Scientist: The target is a DUF3850 domain-containing protein from Yersinia.

Target sequence: MRGVPAFHSLKIIPEHFDAVFIGYKKAELRLNDRNFSVGDCLILNEWELNAGYSGRSIVVEVTHVTPCDFAIPNYVMLSFEGIDSIDCYRDGSDEGIPF

Starting minibinder: SRRERIKRIARALLAEAEEKLAEAPNPEDLPKLTFYIVAIRIFGGARGKSLDVDAVSDATLEKFARYLPAFAQAEGLPEYLRELIAQ

Folding the sequences together gives this model.
Amino acid sequence: MRGVPAFHSLKIIPEHFDAVFIGYKKAELRLNDRNFSVGDCLILNEWELNAGYSGRSIVVEVTHVTPCDFAIPNYVMLSFEGIDSIDCYRDGSDEGIPF
Amino acid sequence: SRRERIKRIARALLAEAEEKLAEAPNPEDLPKLTFYIVAIRIFGGARGKSLDVDAVSDATLEKFARYLPAFAQAEGLPEYLRELIAQ
Repeated sequence: MRGVPAFHSLKIIPEHFDAVFIGYKKAELRLNDRNFSVGDCLILNEWELNAGYSGRSIVVEVTHVTPCDFAIPNYVMLSFEGIDSIDCYRDGSDEGIPF
Repeated sequence: SRRERIKRIARALLAEAEEKLAEAPNPEDLPKLTFYIVAIRIFGGARGKSLDVDAVSDATLEKFARYLPAFAQAEGLPEYLRELIAQ
């Protein structure tokens, strides 16, 4: 495990972005090409093929990394929670504020 | 004190973040602004919101402090901020 947390900028399609924003989606399945570790931040940038980045992002902290080699080699399940307090989601901002 | 050092770093980093984000960057520049976005979100901020480092909880300051090494390693972080973190 890396001793220093890292920031990982990732693309996420609008449907999945919305699910994270409202609190229904709490994990991401990703190729472990970046040595994801507990304590790292994922910056989930809303993006789609033709339109590109929308400008909305959500920041989450990785709380658990589950190896998924049993199902698909070199993939991990990244469990996460919003980086800021629960008070941020109560604010109701539509700027992609994580919960 | 350690708490005041952390607040000093936070104020400087957030001021830089607000400046860079206020330049109305193209959405395609978003990945280049990653560490500024992280800093703002840790303090419960949003684009265009004013942030008061003195009003946040100790838990928020400690969360920010845990990420200081990550900020110091961030590509594109201004050198004066890197030096401030190292002090």

Colleague: Every structure and outcome here is a model's prediction, with no binding measurements behind it.

Scientist: What does the binder mutation P31F do?

Colleague: Computed binding goes down. P31, in the binder's second helix, rests against target Y53. Phenylalanine still meets that ring, but binder E28 loses its hydrogen bond to the Y53 backbone, perhaps because the larger side chain crowds this edge of the interface.

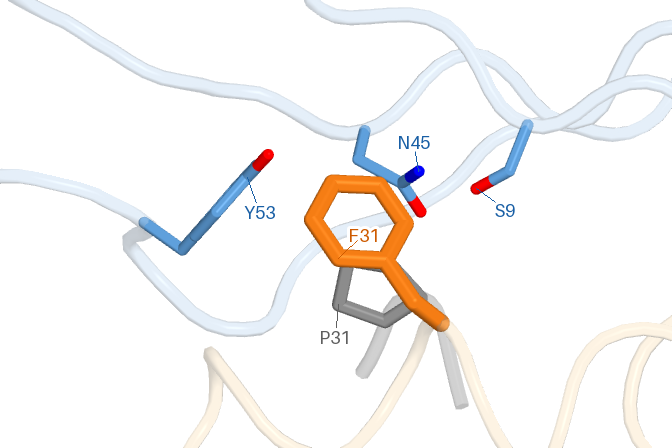
P31F beside target S9, N45 and Y53, with the old side chain gray, the new one orange and target residues blue. Only one of the repeated predictions is pictured each time, with dashes for its possible hydrogen bonds; the description keeps to bonds found in a majority of the models.

Scientist: What about P31D/V38L?

Colleague: That candidate is far less likely to bind, by the model, which cannot place it reliably on the target. Binder V38 sits among target F7, I43 and V59, where leucine may fit poorly, while aspartate would put a charge beside target Y53. Either mutation could be responsible.

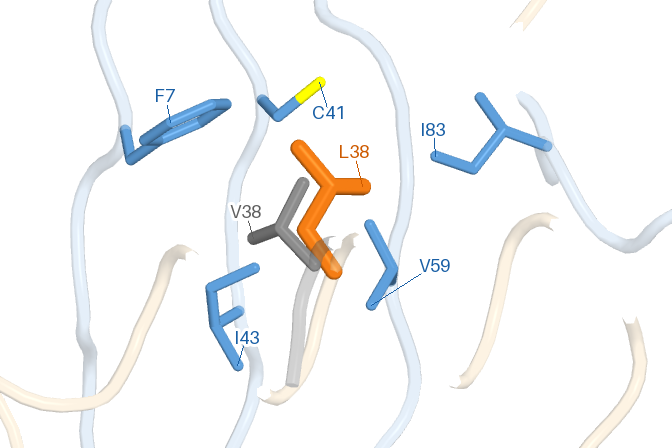
V38L among target F7, C41, I43, V59 and I83.

Scientist: And P27A/L30A?

Colleague: The pair is predicted to destabilize the complex. Binder P27, in a loop, touches target Y53 and S54, and L30, in the second helix, covers target N45 and G55. Neither alanine keeps a steady contact. Binder E28 and D29 find new interactions, but P31 and T34 lose theirs, so trimming these side chains seems to unsettle their neighbors.

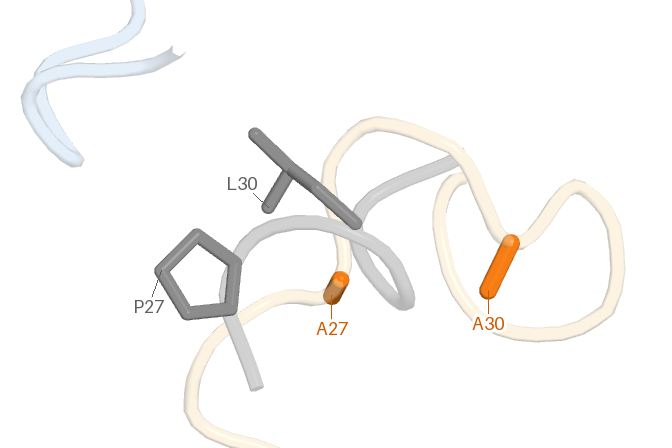
P27A and L30A, with the old binder overlaid on the new pose and no target residue near enough to draw.

Scientist: How does Y67H/A70P fare?

Colleague: Computed binding falls sharply, and no reliable arrangement emerges. Y67, in the binder's third helix, lies against target P5, F7, C41 and I83 and hydrogen bonds to E61 and the G39 backbone. Binder A70 touches target P5 and F7. Histidine probably lacks tyrosine's reach, and proline may distort the helix, but their effects cannot be separated.

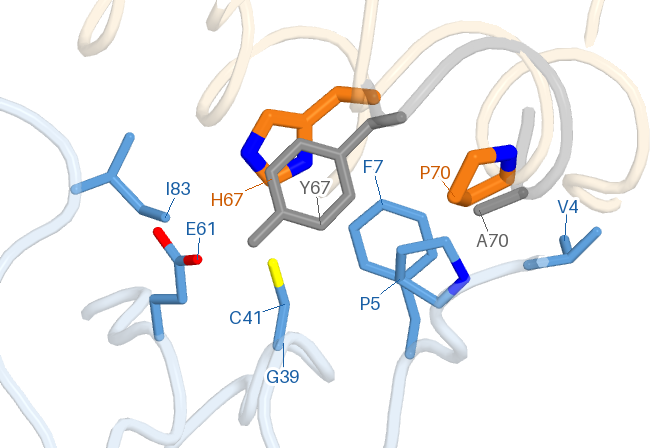
Y67H and A70P with target V4, P5, F7, G39, C41, E61 and I83.

Scientist: What happens with P31V/Y67A?

Colleague: By the model, it is much less likely to bind, and its position on the target is uncertain. Alanine removes both the ring and the hydroxyl that binder Y67 uses. That is a plausible cause, though valine next to target Y53 may contribute.

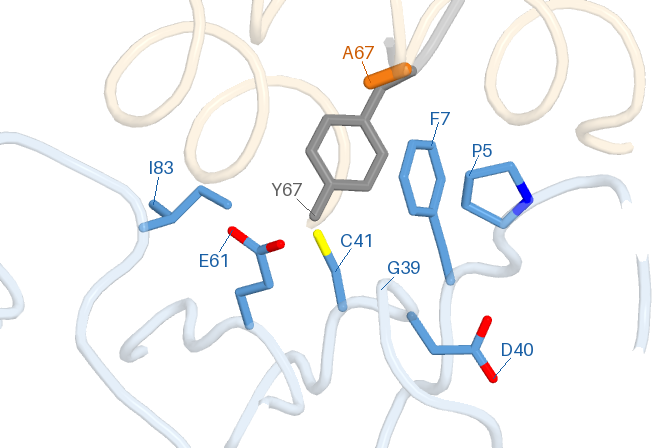
Y67A overlaid on the earlier pose, near target P5, F7, G39, C41, E61 and I83.

Scientist: What does T34S do?

Colleague: Computed binding goes up, and this candidate becomes the parent sequence. Serine, in the second helix, keeps threonine's contact with target I43 and adds a hydrogen bond to target S9, although binder P27 lets go of target S54. Losing the methyl group may let the hydroxyl turn toward its new partner.

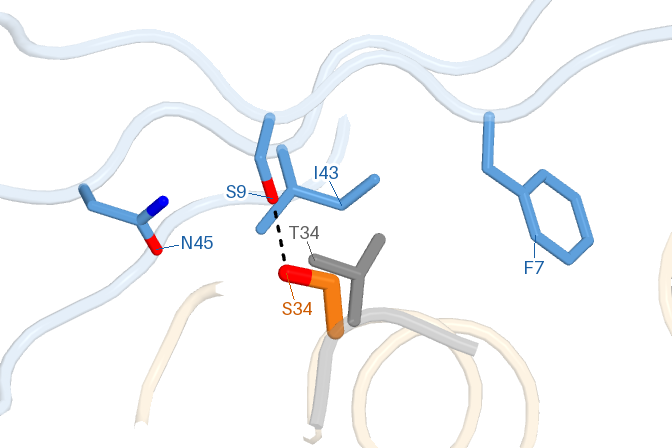
T34S with target F7, S9, I43 and N45.

Scientist: And P31D/Y67N on that parent sequence?

Colleague: It is predicted to destabilize the complex severely, leaving no trustworthy placement. Asparagine can form hydrogen bonds, but is probably too short and polar to cover target P5, F7, C41 and I83 as tyrosine does. The aspartate replacing proline beside target Y53 could also be at fault.

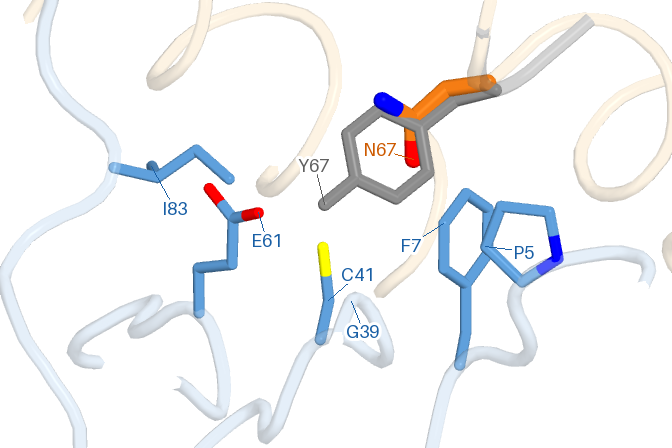
Y67N overlaid on the earlier pose, with target P5, F7, G39, C41, E61 and I83.

Scientist: What comes of I37M/F71W?

Colleague: Computed binding drops steeply, and the binder has no clear docking position. In the parent sequence, I37 only grazes target S57 and V59, while F71, in the third helix, leans on target F7. Tryptophan may be too bulky there, but the longer, more flexible methionine cannot be ruled out.

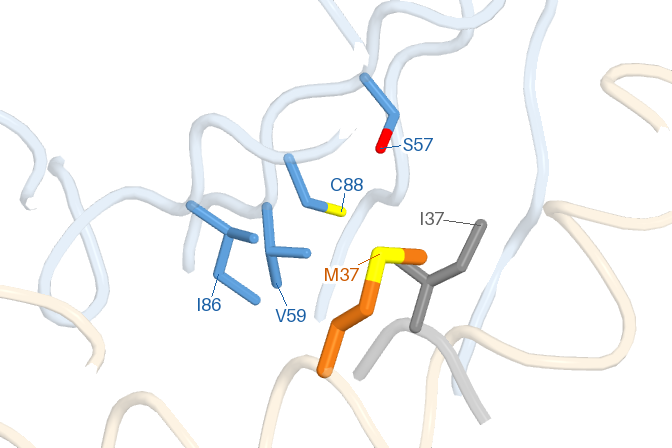
I37M near target S57, V59, I86 and C88.

Scientist: How about R47F/R66M?

Colleague: This candidate is far less likely to bind, by the model. Binder R66, in the third helix, gives up its salt bridge with target E61, and methionine merely brushes target P5. Binder loop residue 47 goes from a faint contact with target F99 to nothing steady. Binder K63 and Y67 also lose interactions with target I83, so the cost may extend beyond the salt bridge.

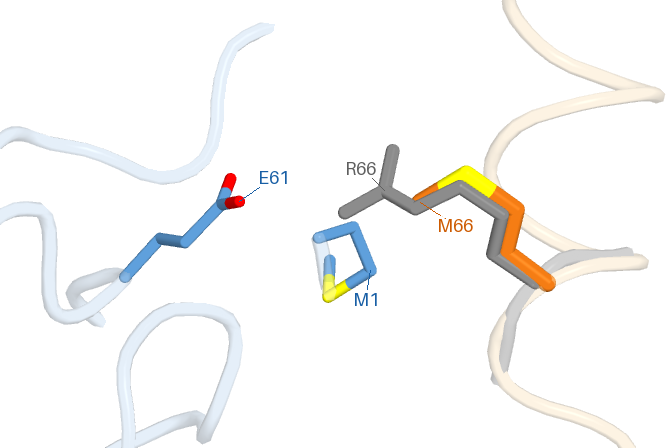
R66M with target M1 and E61.

Scientist: What does T60V change?

Colleague: Computed binding stays about level, so the parent sequence keeps threonine. T60, in the third helix, hydrogen bonds to target S85 and D87. Valine has no hydroxyl and makes no lasting contact, and binder R41 loses a salt bridge with target D84. These polar contacts apparently add little, perhaps because water serves as an equally good partner.

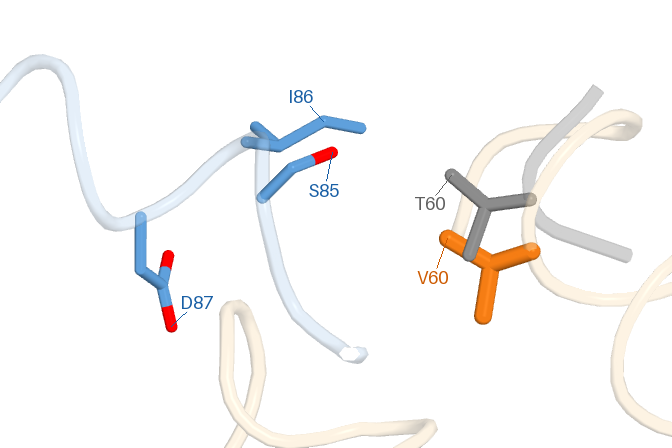
T60V beside target S85, I86 and D87.

Scientist: And R41Q/K49E?

Colleague: The pair is predicted to stabilize the complex, and both mutations join the parent sequence. In the second helix, R41 touches target V59 and pairs with D84. Glutamine instead hydrogen bonds to the backbone of target S57 and V59 and lies against I58 and V59. The binder shifts, its R47 takes over the D84 salt bridge, and its T60 loses the bond to target S85.

An amide can both donate and accept hydrogen bonds, which suits an exposed strand backbone. Binder loop residue 49 has no steady contact before or after, so Q41 is the likelier cause, though it is not tested alone.

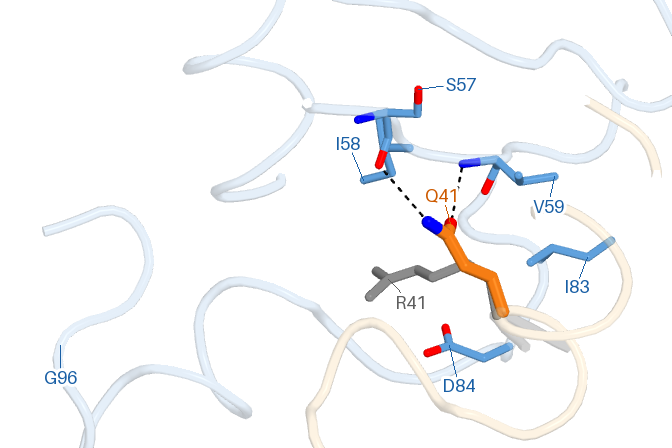
R41Q with target S57, I58, V59, I83 and D84.

Scientist: What is the result for S34I/R47F?

Colleague: Computed binding goes down a long way, with no dependable pose. Isoleucine cannot make the hydrogen bond from binder S34 to target S9, and phenylalanine cannot replace the salt bridge from binder R47 to target D84. Either loss, or the new hydrophobic bulk, might explain it.

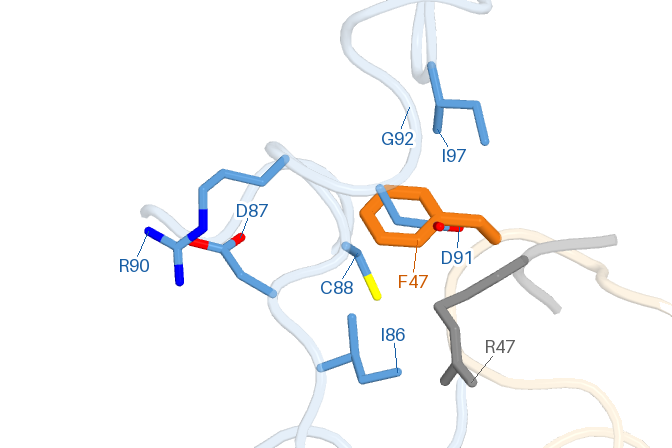
R47F overlaid on the earlier pose, near target I86, D87, C88, R90 and D91.

Scientist: What about E16D?

Colleague: By the model, it is about as likely to bind as the parent sequence, which stays as it is. This position in the binder's first helix makes no steady target contact with either side chain, and the charge is preserved.

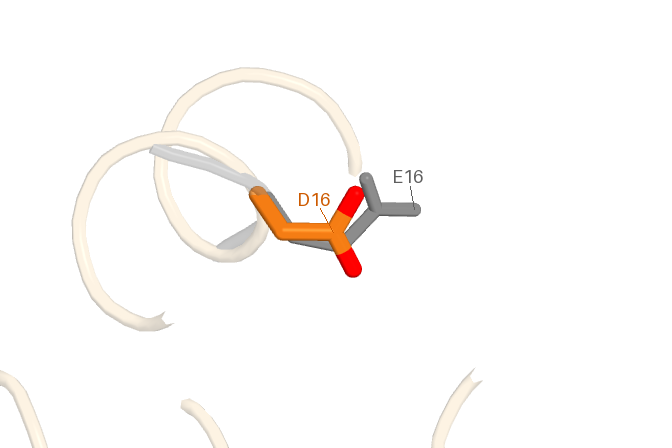
E16D, with no target residue close enough to draw.

Scientist: How does F35L/R66M do?

Colleague: Computed binding is essentially unchanged, and neither mutation is kept. Leucine preserves the contact of binder F35, in the second helix, with target F7. Methionine loses the salt bridge to target E61, while binder L30, A70 and Q73 gain contacts with target Y53, P5 and V4, respectively. The bridge seems dispensable or compensated here, which casts some suspicion on R47F in the earlier R47F/R66M candidate.

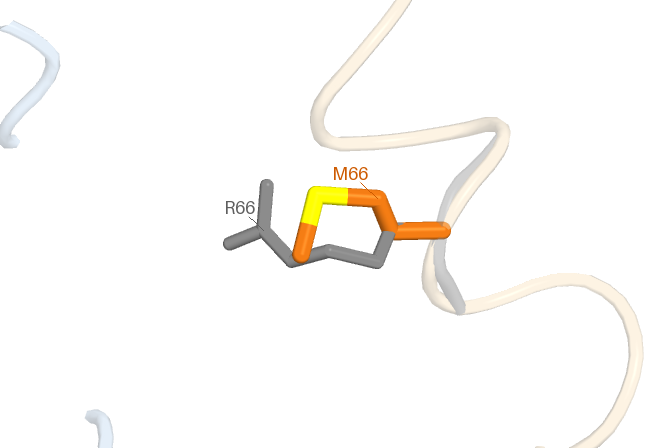
R66M, with the old binder overlaid on the new pose and no target residue within drawing range.

Scientist: And E19R/F35P?

Colleague: This candidate is more likely to bind, by the model, and becomes the parent sequence. Proline only skims target F7, where phenylalanine makes fuller contact, and binder residue 19, in the first helix, has no steady contact either way. Binder L30 gains a contact with target Y53 as binder E28 loses one. The contacts do not explain the gain or show which mutation provides it.

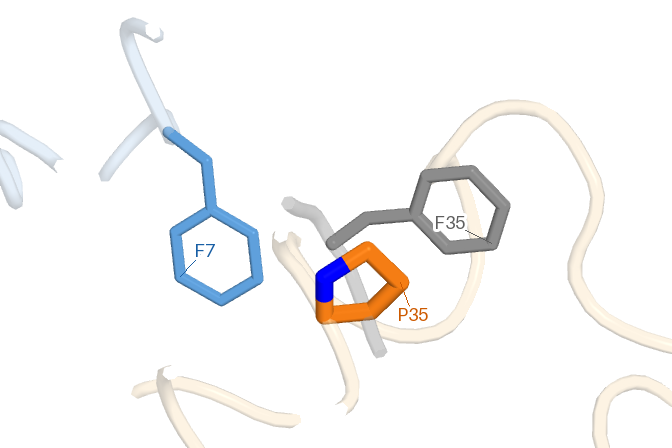
F35P next to target F7.

Scientist: What happens with Q41K/R66S?

Colleague: The pair is predicted to destabilize the complex greatly. Lysine touches target V59 and F99 but lacks glutamine's hydrogen bonds to the strand backbone, and serine drops the salt bridge to target E61. The binder shifts, its K63 leaves target I83 for E61, and its R47 loses the bridge to target D84. Since another candidate tolerates losing R66, I suspect the missing amide, although serine may matter too.

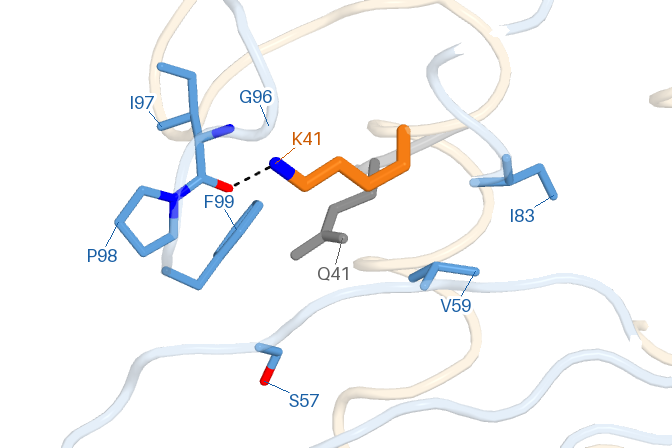
Q41K with target S57, V59, I83 and F99.

Scientist: What does I37V/K63Y do?

Colleague: Computed binding goes down markedly. K63, in the binder's third helix, lies against target I83 and hydrogen bonds to its backbone. Tyrosine touches target I83 and I86 but bonds to E61 instead. The pose moves, binder Y67 loses I83, and binder residue 37 trades target S57 for V59. The new ring may displace Y67, though the two mutations are not separated.

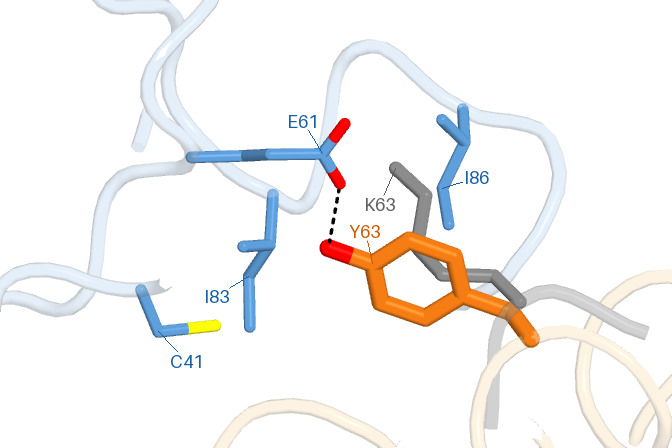
K63Y with target C41, E61, I83 and I86.

Scientist: Which design comes out best overall?

Colleague: The one carrying E19R/T34S/F35P/R41Q/K49E. By the model, it is far more likely to bind than the starting design, and its interface is predicted with confidence.

Final sequence: SRRERIKRIARALLAEAERKLAEAPNPEDLPKLSPYIVAIQIFGGARGESLDVDAVSDATLEKFARYLPAFAQAEGLPEYLRELIAQ

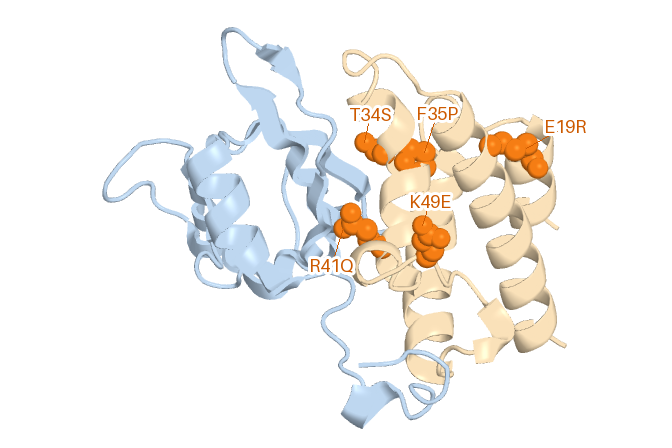
The whole final complex, with the target pale blue, the binder pale orange and side chains that differ from the start as orange spheres.

Scientist: So what does this target want from a binder?

Colleague: The predictions favor hydrophobic cover over target F7, I43, V59 and I83, supplied by binder V38, I42, Y67, A70 and F71. Tyrosine seems well suited to position 67, where it also hydrogen bonds to the target G39 backbone. At the edge, they favor keeping binder L30 and P31 against target Y53.

Among the binder's polar positions, they favor a small serine at 34 beside target I43, although its bond to target S9 is absent from the final model, and glutamine at 41 to meet the backbone of target S57 and V59. Binder R47 pairs with target D84, and binder K63 holds the target I83 backbone. Binder position 35 needs no aromatic ring, and the polar contacts of T60 and R66 can be given up in some settings.

The predictions argue against phenylalanine at binder position 31 and against trimming 27 and 30 together. They also discourage replacing Y67, Q41, R47 or K63, putting aspartate at 31 or proline at 70, and enlarging 34, 38 or 71, though each of those warnings rests on paired mutations.